Engineer: How does an antibody grip a surface that mixes acidic and basic side chains with exposed hydrophobic ones? That is the problem posed by this site on the peroxide stress protein YaaA from Clostridium saccharobutylicum.

The target sequence is MYSKSLYISLSKFSSFISCTFAEYKEDKIITKGTFAKMARGEMIRYMTEETIENISAIKNFNRLGYKYSEEKSNDKNIVFIR

The starting antibody Fv is VH: EVQLVQSGPELKKPGASVKVSCKASGYTFLYYIINWVRQAPGQGLEWMGWILPYDGDTTYADDFKGRFVFSLDTSVSTAYLQISSLKAEDTAVYYCERGHFFDNWGQGTLVTVSS VL: DIQVTQSPSSLSASVGDRVTITCITSTDIYHDLNWYQQKPGKVPKLLISGASTLQPGVPSRFSGSGSGTDFTLTISSLQPEDVATYYCLQNYRTTATFGQGTKVEIK

Predicted structure:
Amino acid sequence: MYSKSLYISLSKFSSFISCTFAEYKEDKIITKGTFAKMARGEMIRYMTEETIENISAIKNFNRLGYKYSEEKSNDKNIVFIR
Amino acid sequence: EVQLVQSGPELKKPGASVKVSCKASGYTFLYYIINWVRQAPGQGLEWMGWILPYDGDTTYADDFKGRFVFSLDTSVSTAYLQISSLKAEDTAVYYCERGHFFDNWGQGTLVTVSS
Amino acid sequence: DIQVTQSPSSLSASVGDRVTITCITSTDIYHDLNWYQQKPGKVPKLLISGASTLQPGVPSRFSGSGSGTDFTLTISSLQPEDVATYYCLQNYRTTATFGQGTKVEIK
């Protein structure tokens, strides 16, 4: 299984936040596929377009059908599911 | 700014079909789901489902699986709701809305079904 | 589909009263619940996102609380312009469900 995570450096906080883009297939979470790759690119575009500089605003990402999942996330890895 | 402009009101007889349009502007149409929401006169809001313009993927609420079909024309950034075999109970305002946060609404389209 | 039960269906209160509206969900939705205000002839307006986050431009007399299955919208001091129907919305995962709404009136 290949990593599909995006690592985001928040320079103001001297730490990295991992973002994972996943989808349900037959009640299972999968982290690979065309949409996950595109979502990583769209997150970078979203952050640039909206001048996103904090974790709260990162959680508002909702392109390509993705939405933040509090259930699957923790303080080191923010999960978006479509 | 994000805008969703819907087609005008429709007056239909039972058994007919209707197609409501929702033209989007001010953002990249492919990137955000379009929700459809129904509100019968004097009643509450009902989520009907969504469509993702990027690949045409859809989700329908249980009560709207059947006569309700979402579609797109991405060349003109437009989403459609088609309702077939119209019944009097389909009389409602139909809204389109962008995204998972329900904060960008079209103006609504009144569909009236009467004999 | 996740069921959402909103109460009361209507209420009548005086200007200055504290008003409380509740939504209860059939399953744990964490904080994925929003509150909306709809005035007659208007589209719904988002007031509170993520159970408790007040939206820009919304008066501070509005607040939201709760997590899991029990959620509350509070208007600390009801004003004449708050006459409207209020809805909660669960948006957990890939679906959504509105509560049935609460019509708020001034008596």

Analyst: Every structure and binding outcome here is computed, not measured. Numbering is sequential along each chain. In the starting model, the heavy chain covers the target's F35, M38, E42 and the loop around L64, while the light chain meets its Y24, K67, E70 and E71.

Engineer: Is heavy-chain H100N with light-chain Y92H bad news for binding?

Analyst: Neither good nor bad, by prediction. Heavy-chain H100 hydrogen-bonds to the target's G65 backbone and rests against K67, whereas the shorter asparagine only grazes N62. Light-chain H92 keeps the tyrosine's hydrogen bond to target E71 and adds packing. Nearby, light-chain D32 loses its salt bridge to target K67, while light-chain R93 trades a hydrogen bond to Y24 for a backbone one to K67. Gains may offset losses, and the starting design remains the working design.

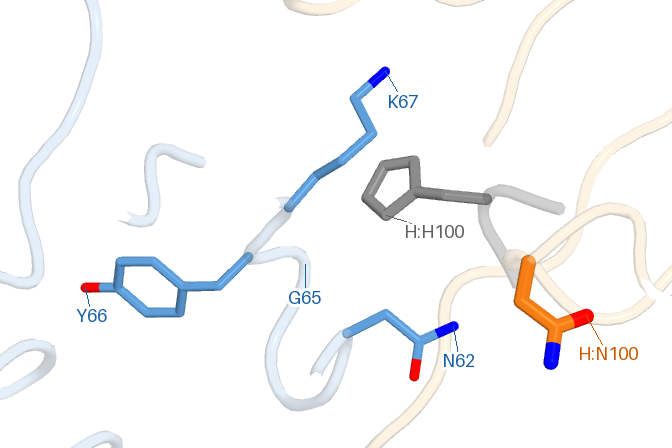
Heavy-chain H100N near target N62, G65, Y66 and K67, with the old side chain gray, the new one orange and target residues blue. In every panel, a dashed line is a polar contact in that particular model; only those that persist from model to model count as bonds in the text.

Engineer: Would ordering light-chain Y30F give me a better binder?

Analyst: No, an equivalent one is predicted, so it isn't kept. Phenylalanine lies against the target's E70 and E71 just as tyrosine does, which suggests the hydroxyl adds little.

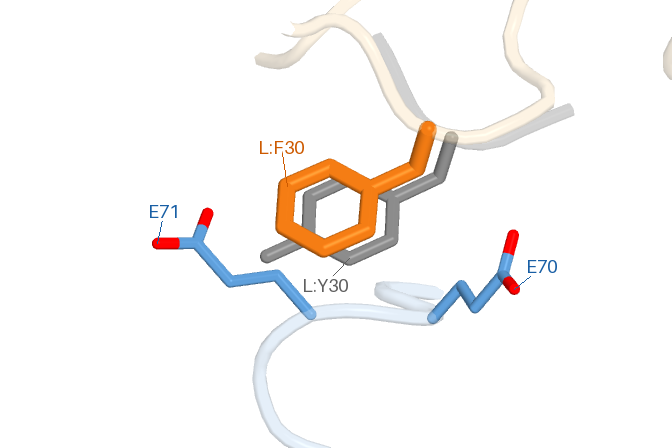
Light-chain Y30F beside target E70 and E71.

Engineer: How does light-chain Y30I compare with the working design?

Analyst: Its predicted affinity falls far short. The tyrosine's packing on target E70 and E71 gives way to a complex that cannot be placed reliably. Isoleucine is hydrophobic but lacks a flat face, so shape probably matters.

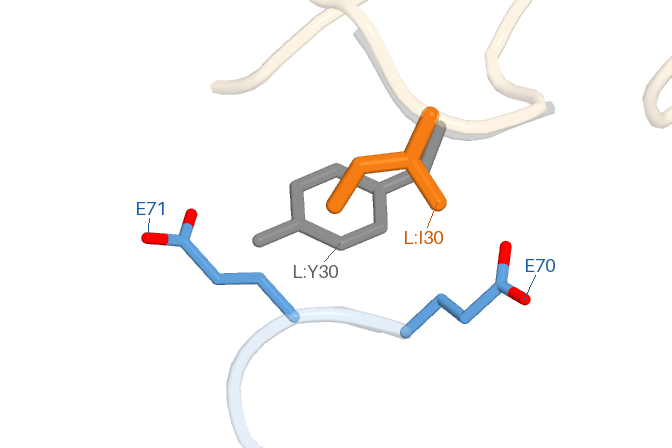
Light-chain Y30I beside target E70 and E71.

Engineer: With heavy-chain Y32K and light-chain Y30H, would binding suffer?

Analyst: Yes, predicted binding suffers badly. Heavy-chain Y32 sits against the target's N62 and R63 and hydrogen-bonds to R63, so lysine might bring charge repulsion. Histidine also shrinks the light-chain ring beside target E70 and E71. With no dependable pose and both swaps together, neither can be singled out.

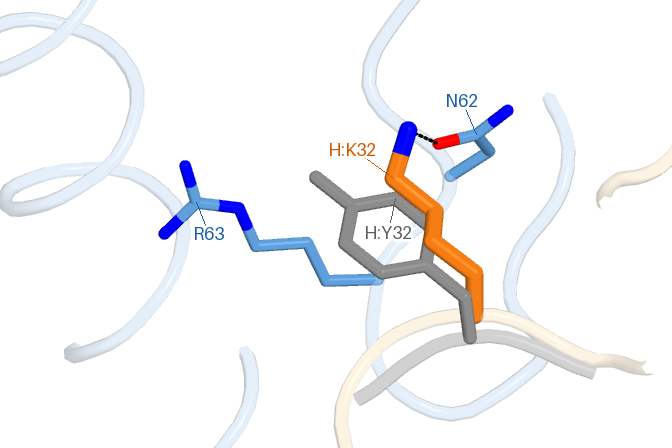
Heavy-chain Y32K beside target N62 and R63.

Engineer: Is light-chain Y30G bad news?

Analyst: Yes, very bad news in the prediction, and no convincing pose emerges. Glycine removes the entire side chain that covers target E70 and E71, and may loosen the CDR-L1 loop too.

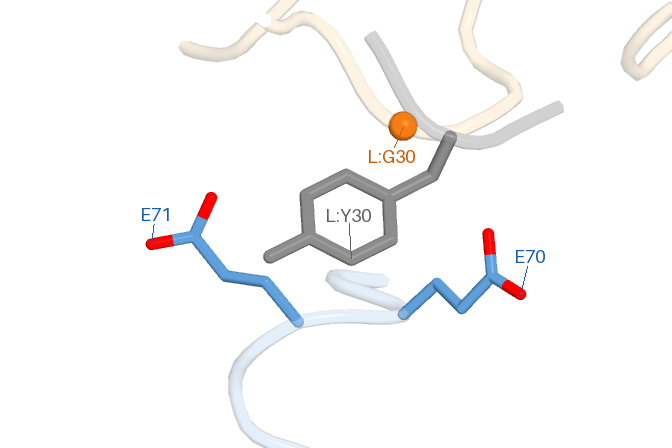
Light-chain Y30G beside target E70 and E71.

Engineer: Would combining heavy-chain Y32S, G99Y and H100P with light-chain D32E give a better binder?

Analyst: No, a worse one is predicted, with an uncertain pose. On the heavy chain, serine removes the ring against target N62 and R63, tyrosine adds bulk where glycine grazes N62, and proline cannot supply histidine's hydrogen bond to G65. Light-chain glutamate lengthens the salt-bridge partner of target K67. Any of these could contribute.

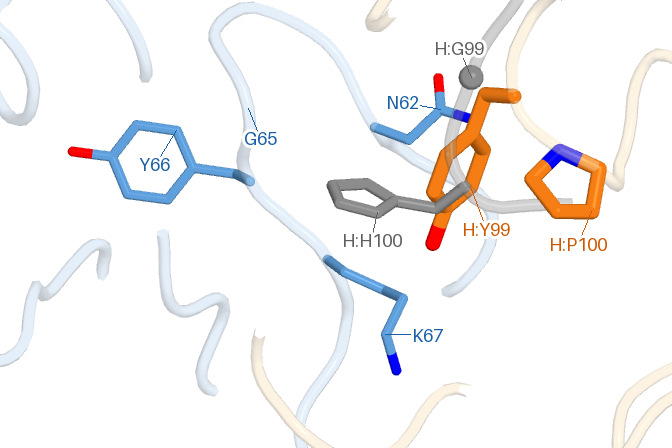
Heavy-chain H100P and G99Y, laid onto the earlier design's pose, near target N62, G65, Y66 and K67.

Engineer: Where does light-chain Y30V stand against the working design?

Analyst: Far below it in predicted affinity, with no trustworthy placement. Valine branches close to the backbone, like isoleucine, and probably cannot span target E70 and E71 as the tyrosine ring does.

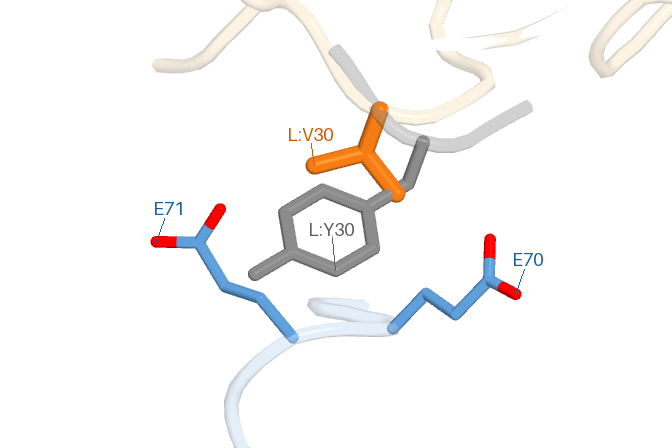
Light-chain Y30V beside target E70 and E71.

Engineer: Would binding suffer from heavy-chain L52M plus light-chain R93K?

Analyst: Yes, it is expected to suffer. Heavy-chain L52 touches the target's F35 and L64, but methionine retains only L64. Light-chain lysine still leans on target Y24, yet loses arginine's hydrogen bond to it and the salt bridge to E71. Arginine's broad guanidinium may bridge partners that a single amine cannot, though either swap could cause the decline.

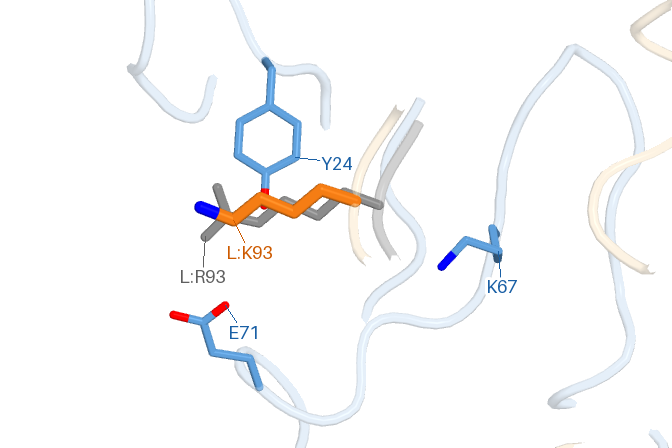
Light-chain R93K near target Y24, K67 and E71.

Engineer: Does light-chain Y30S spell trouble for binding?

Analyst: Yes, a large loss is predicted, and the pose is unresolved. Serine offers a hydroxyl but little surface to lay against target E70 and E71. Since phenylalanine holds up without a hydroxyl, the large ring looks like the useful part.

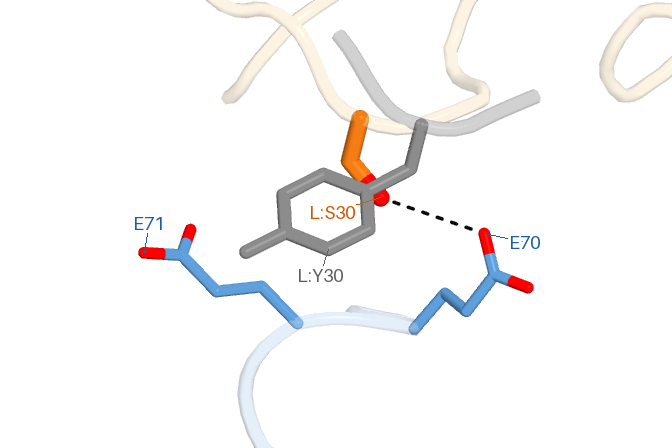
Light-chain Y30S beside target E70 and E71.

Engineer: Would I get a better binder from heavy-chain Y54W with light-chain Y30F, R93D and T94L?

Analyst: No, a far worse one by prediction, without a reliable pose. Tryptophan may crowd the target's F35, M38 and L64, where heavy-chain Y54 fits. Light-chain R93D replaces a salt bridge to target E71 with possible repulsion, and T94L enlarges a residue that just brushes target R82. Y30F is neutral alone, so suspicion falls on the others, collectively.

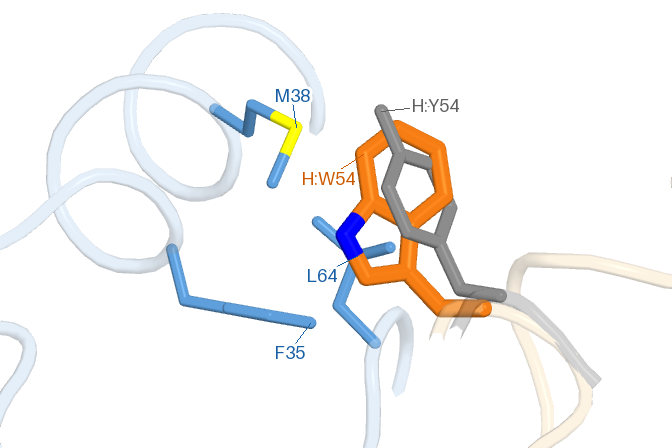
Heavy-chain Y54W, laid onto the earlier design's pose, near target F35, M38 and L64.

Engineer: How does heavy-chain F101L compare?

Analyst: It falls short of the working design in predicted affinity. This CDR-H3 phenylalanine rests on the target's N60 and N62, while leucine makes no lasting contact. The salt bridge from light-chain D32 to target K67 also goes, although light-chain R93 gains a backbone hydrogen bond to K67. The ring's reach seems useful against those flat amides.

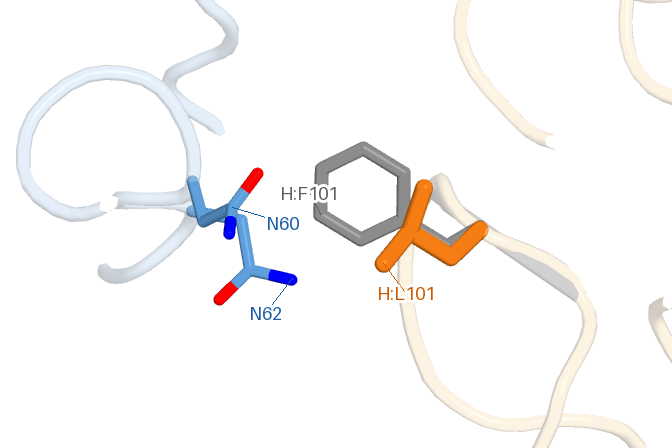
Heavy-chain F101L beside target N60 and N62.

Engineer: Would heavy-chain G99R hurt binding?

Analyst: No, predicted binding holds steady. Glycine hardly meets target N62, while arginine makes a backbone hydrogen bond to it. Heavy-chain H100 switches to N62 from target G65 and K67, heavy-chain F101 loses its N62 packing, and light-chain R93 gains a backbone hydrogen bond to K67. This looks like an even trade, and the working design is still the starting one.

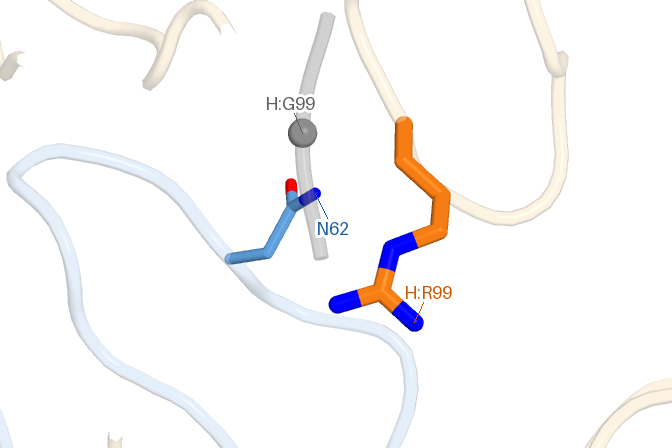
Heavy-chain G99R beside target N62.

Engineer: Is heavy-chain D57Y with light-chain Y92N bad news?

Analyst: No, it is predicted to be good news, and both swaps enter the working design. Heavy-chain D57 only skims target R82, and light-chain Y92 hydrogen-bonds to target E71, yet neither replacement holds a steady contact. Light-chain N91 gains packing on target K67, but the contacts don't really explain the improvement or show which swap drives it.

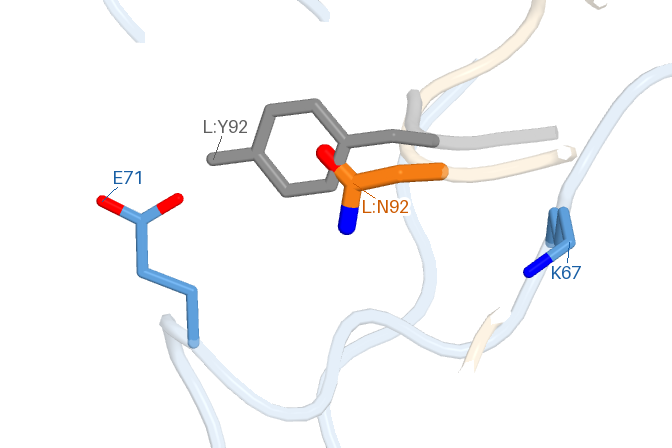
Light-chain Y92N near target K67 and E71.

Engineer: Would ordering heavy-chain Y31R give me a better binder than that?

Analyst: Yes, a better one is predicted, and it becomes the working design. Tyrosine hydrogen-bonds to target E42 and packs against E42 and L64. Arginine forms salt bridges to both E42 and E49, lies along target R45 and R63, and preserves the backbone hydrogen bond to L64. Heavy-chain H100 also gains packing on target G65. Pairing with the acids apparently outweighs having positive charges nearby.

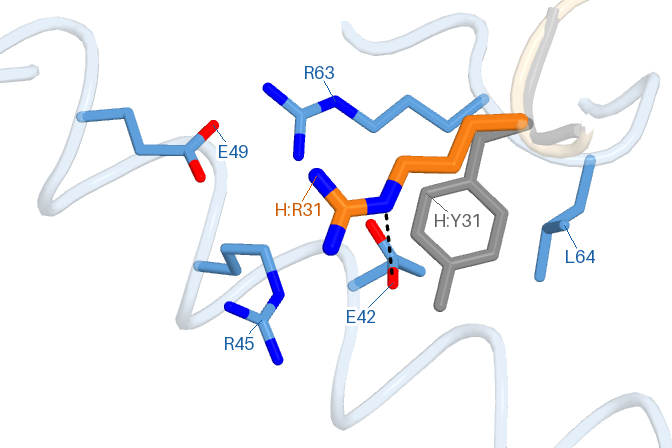
Heavy-chain Y31R among target E42, R45, E49, R63 and L64.

Engineer: How does light-chain D32Q measure up to the working design?

Analyst: It matches it closely in predicted affinity and isn't adopted. Aspartate's salt bridge to target K67 gives way to hydrogen bonds with K67 and E70, plus packing on E70. A neutral amide can both donate and accept hydrogen bonds, which may compensate for the lost charge.

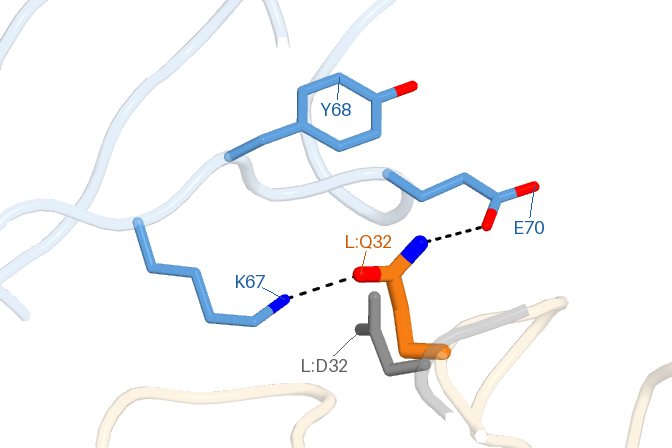
Light-chain D32Q near target K67, Y68 and E70.

Engineer: Would binding suffer with heavy-chain Y54F?

Analyst: No, it is expected to hold steady, so the working design is unchanged. Both rings nestle against the target's F35, M38 and L64, a hydrophobic patch that seems indifferent to the hydroxyl.

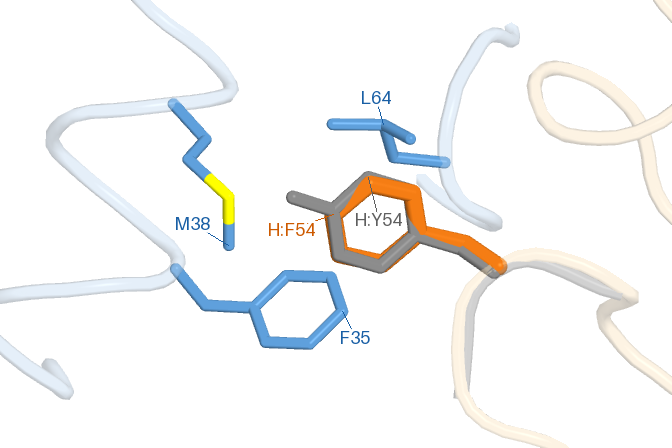
Heavy-chain Y54F against target F35, M38 and L64.

Engineer: Are heavy-chain L52I, Y54H and Y57D together with light-chain D32Q bad news?

Analyst: No, good news by prediction, and all are kept. Heavy-chain I52 packs on target G65 instead of F35 and L64, H54 keeps M38 and L64 but leaves F35, and the restored D57 skims R82, as the tyrosine does. Light-chain Q32 exchanges the K67 salt bridge for a hydrogen bond to the target's E70 backbone.

Elsewhere, light-chain R93 gains a backbone hydrogen bond to target K67 and light-chain T94 settles on Y24, while some packing on target R45, G65 and K67 disappears. The interface may simply seat better overall. D32Q is neutral alone, and no single swap can take the credit.

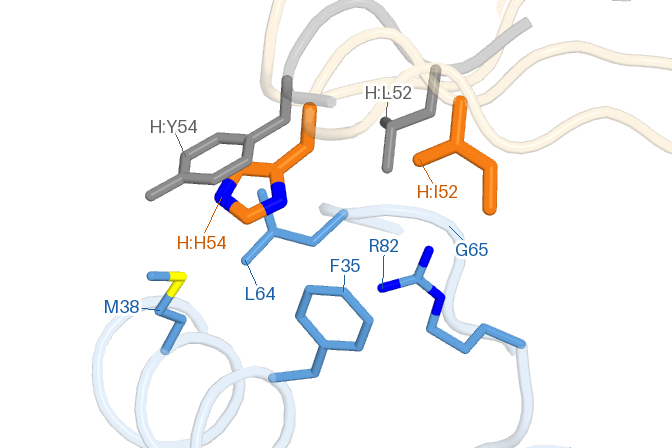
Heavy-chain Y54H and L52I near target F35, M38, L64, G65 and R82.

Engineer: Which design comes out best overall?

Analyst: That last variant, which has a confidently modelled interface and is predicted to bind far better than the start. It carries heavy-chain Y31R, L52I and Y54H, and light-chain D32Q and Y92N.

Its sequence is VH: EVQLVQSGPELKKPGASVKVSCKASGYTFLRYIINWVRQAPGQGLEWMGWIIPHDGDTTYADDFKGRFVFSLDTSVSTAYLQISSLKAEDTAVYYCERGHFFDNWGQGTLVTVSS VL: DIQVTQSPSSLSASVGDRVTITCITSTDIYHQLNWYQQKPGKVPKLLISGASTLQPGVPSRFSGSGSGTDFTLTISSLQPEDVATYYCLQNNRTTATFGQGTKVEIK

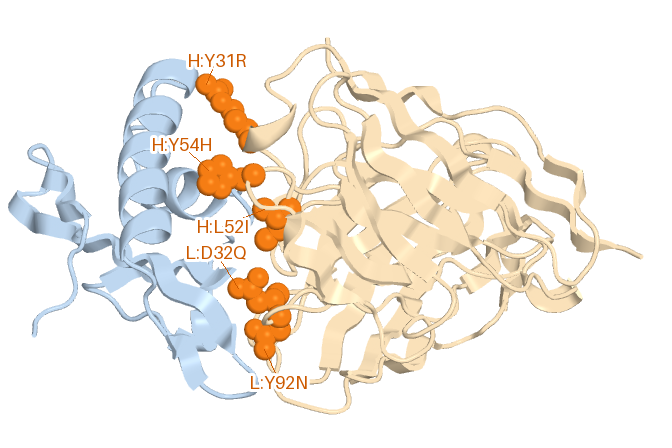
The whole final complex, with the target pale blue, the binder pale orange and side chains that differ from the start as orange spheres.

Engineer: What does this target want from a binder?

Analyst: The predictions favor large aromatic rings at light-chain 30, against target E70 and E71, and at heavy-chain 101, against target N60 and N62. They also favor arginine at heavy-chain 31, pairing with target E42 and E49.

The best model retains light-chain R93 among target Y24, D27 and E71, and heavy-chain Y32 against target N62 and R63. Replacing either is associated with predicted losses, though only alongside other swaps. Heavy-chain D55 pairs with target R82 and light-chain H31 bonds to target E70, but neither is varied. There is more latitude at heavy-chain 54, where tyrosine, phenylalanine or, in combination, histidine covers target M38 and L64, and at light-chain 32, which accepts aspartate or glutamine.

Above all, the predictions argue against small or branched aliphatic residues at light-chain 30 and leucine at heavy-chain 101. Even on the polar parts of this site, they favor a broad, flat ring.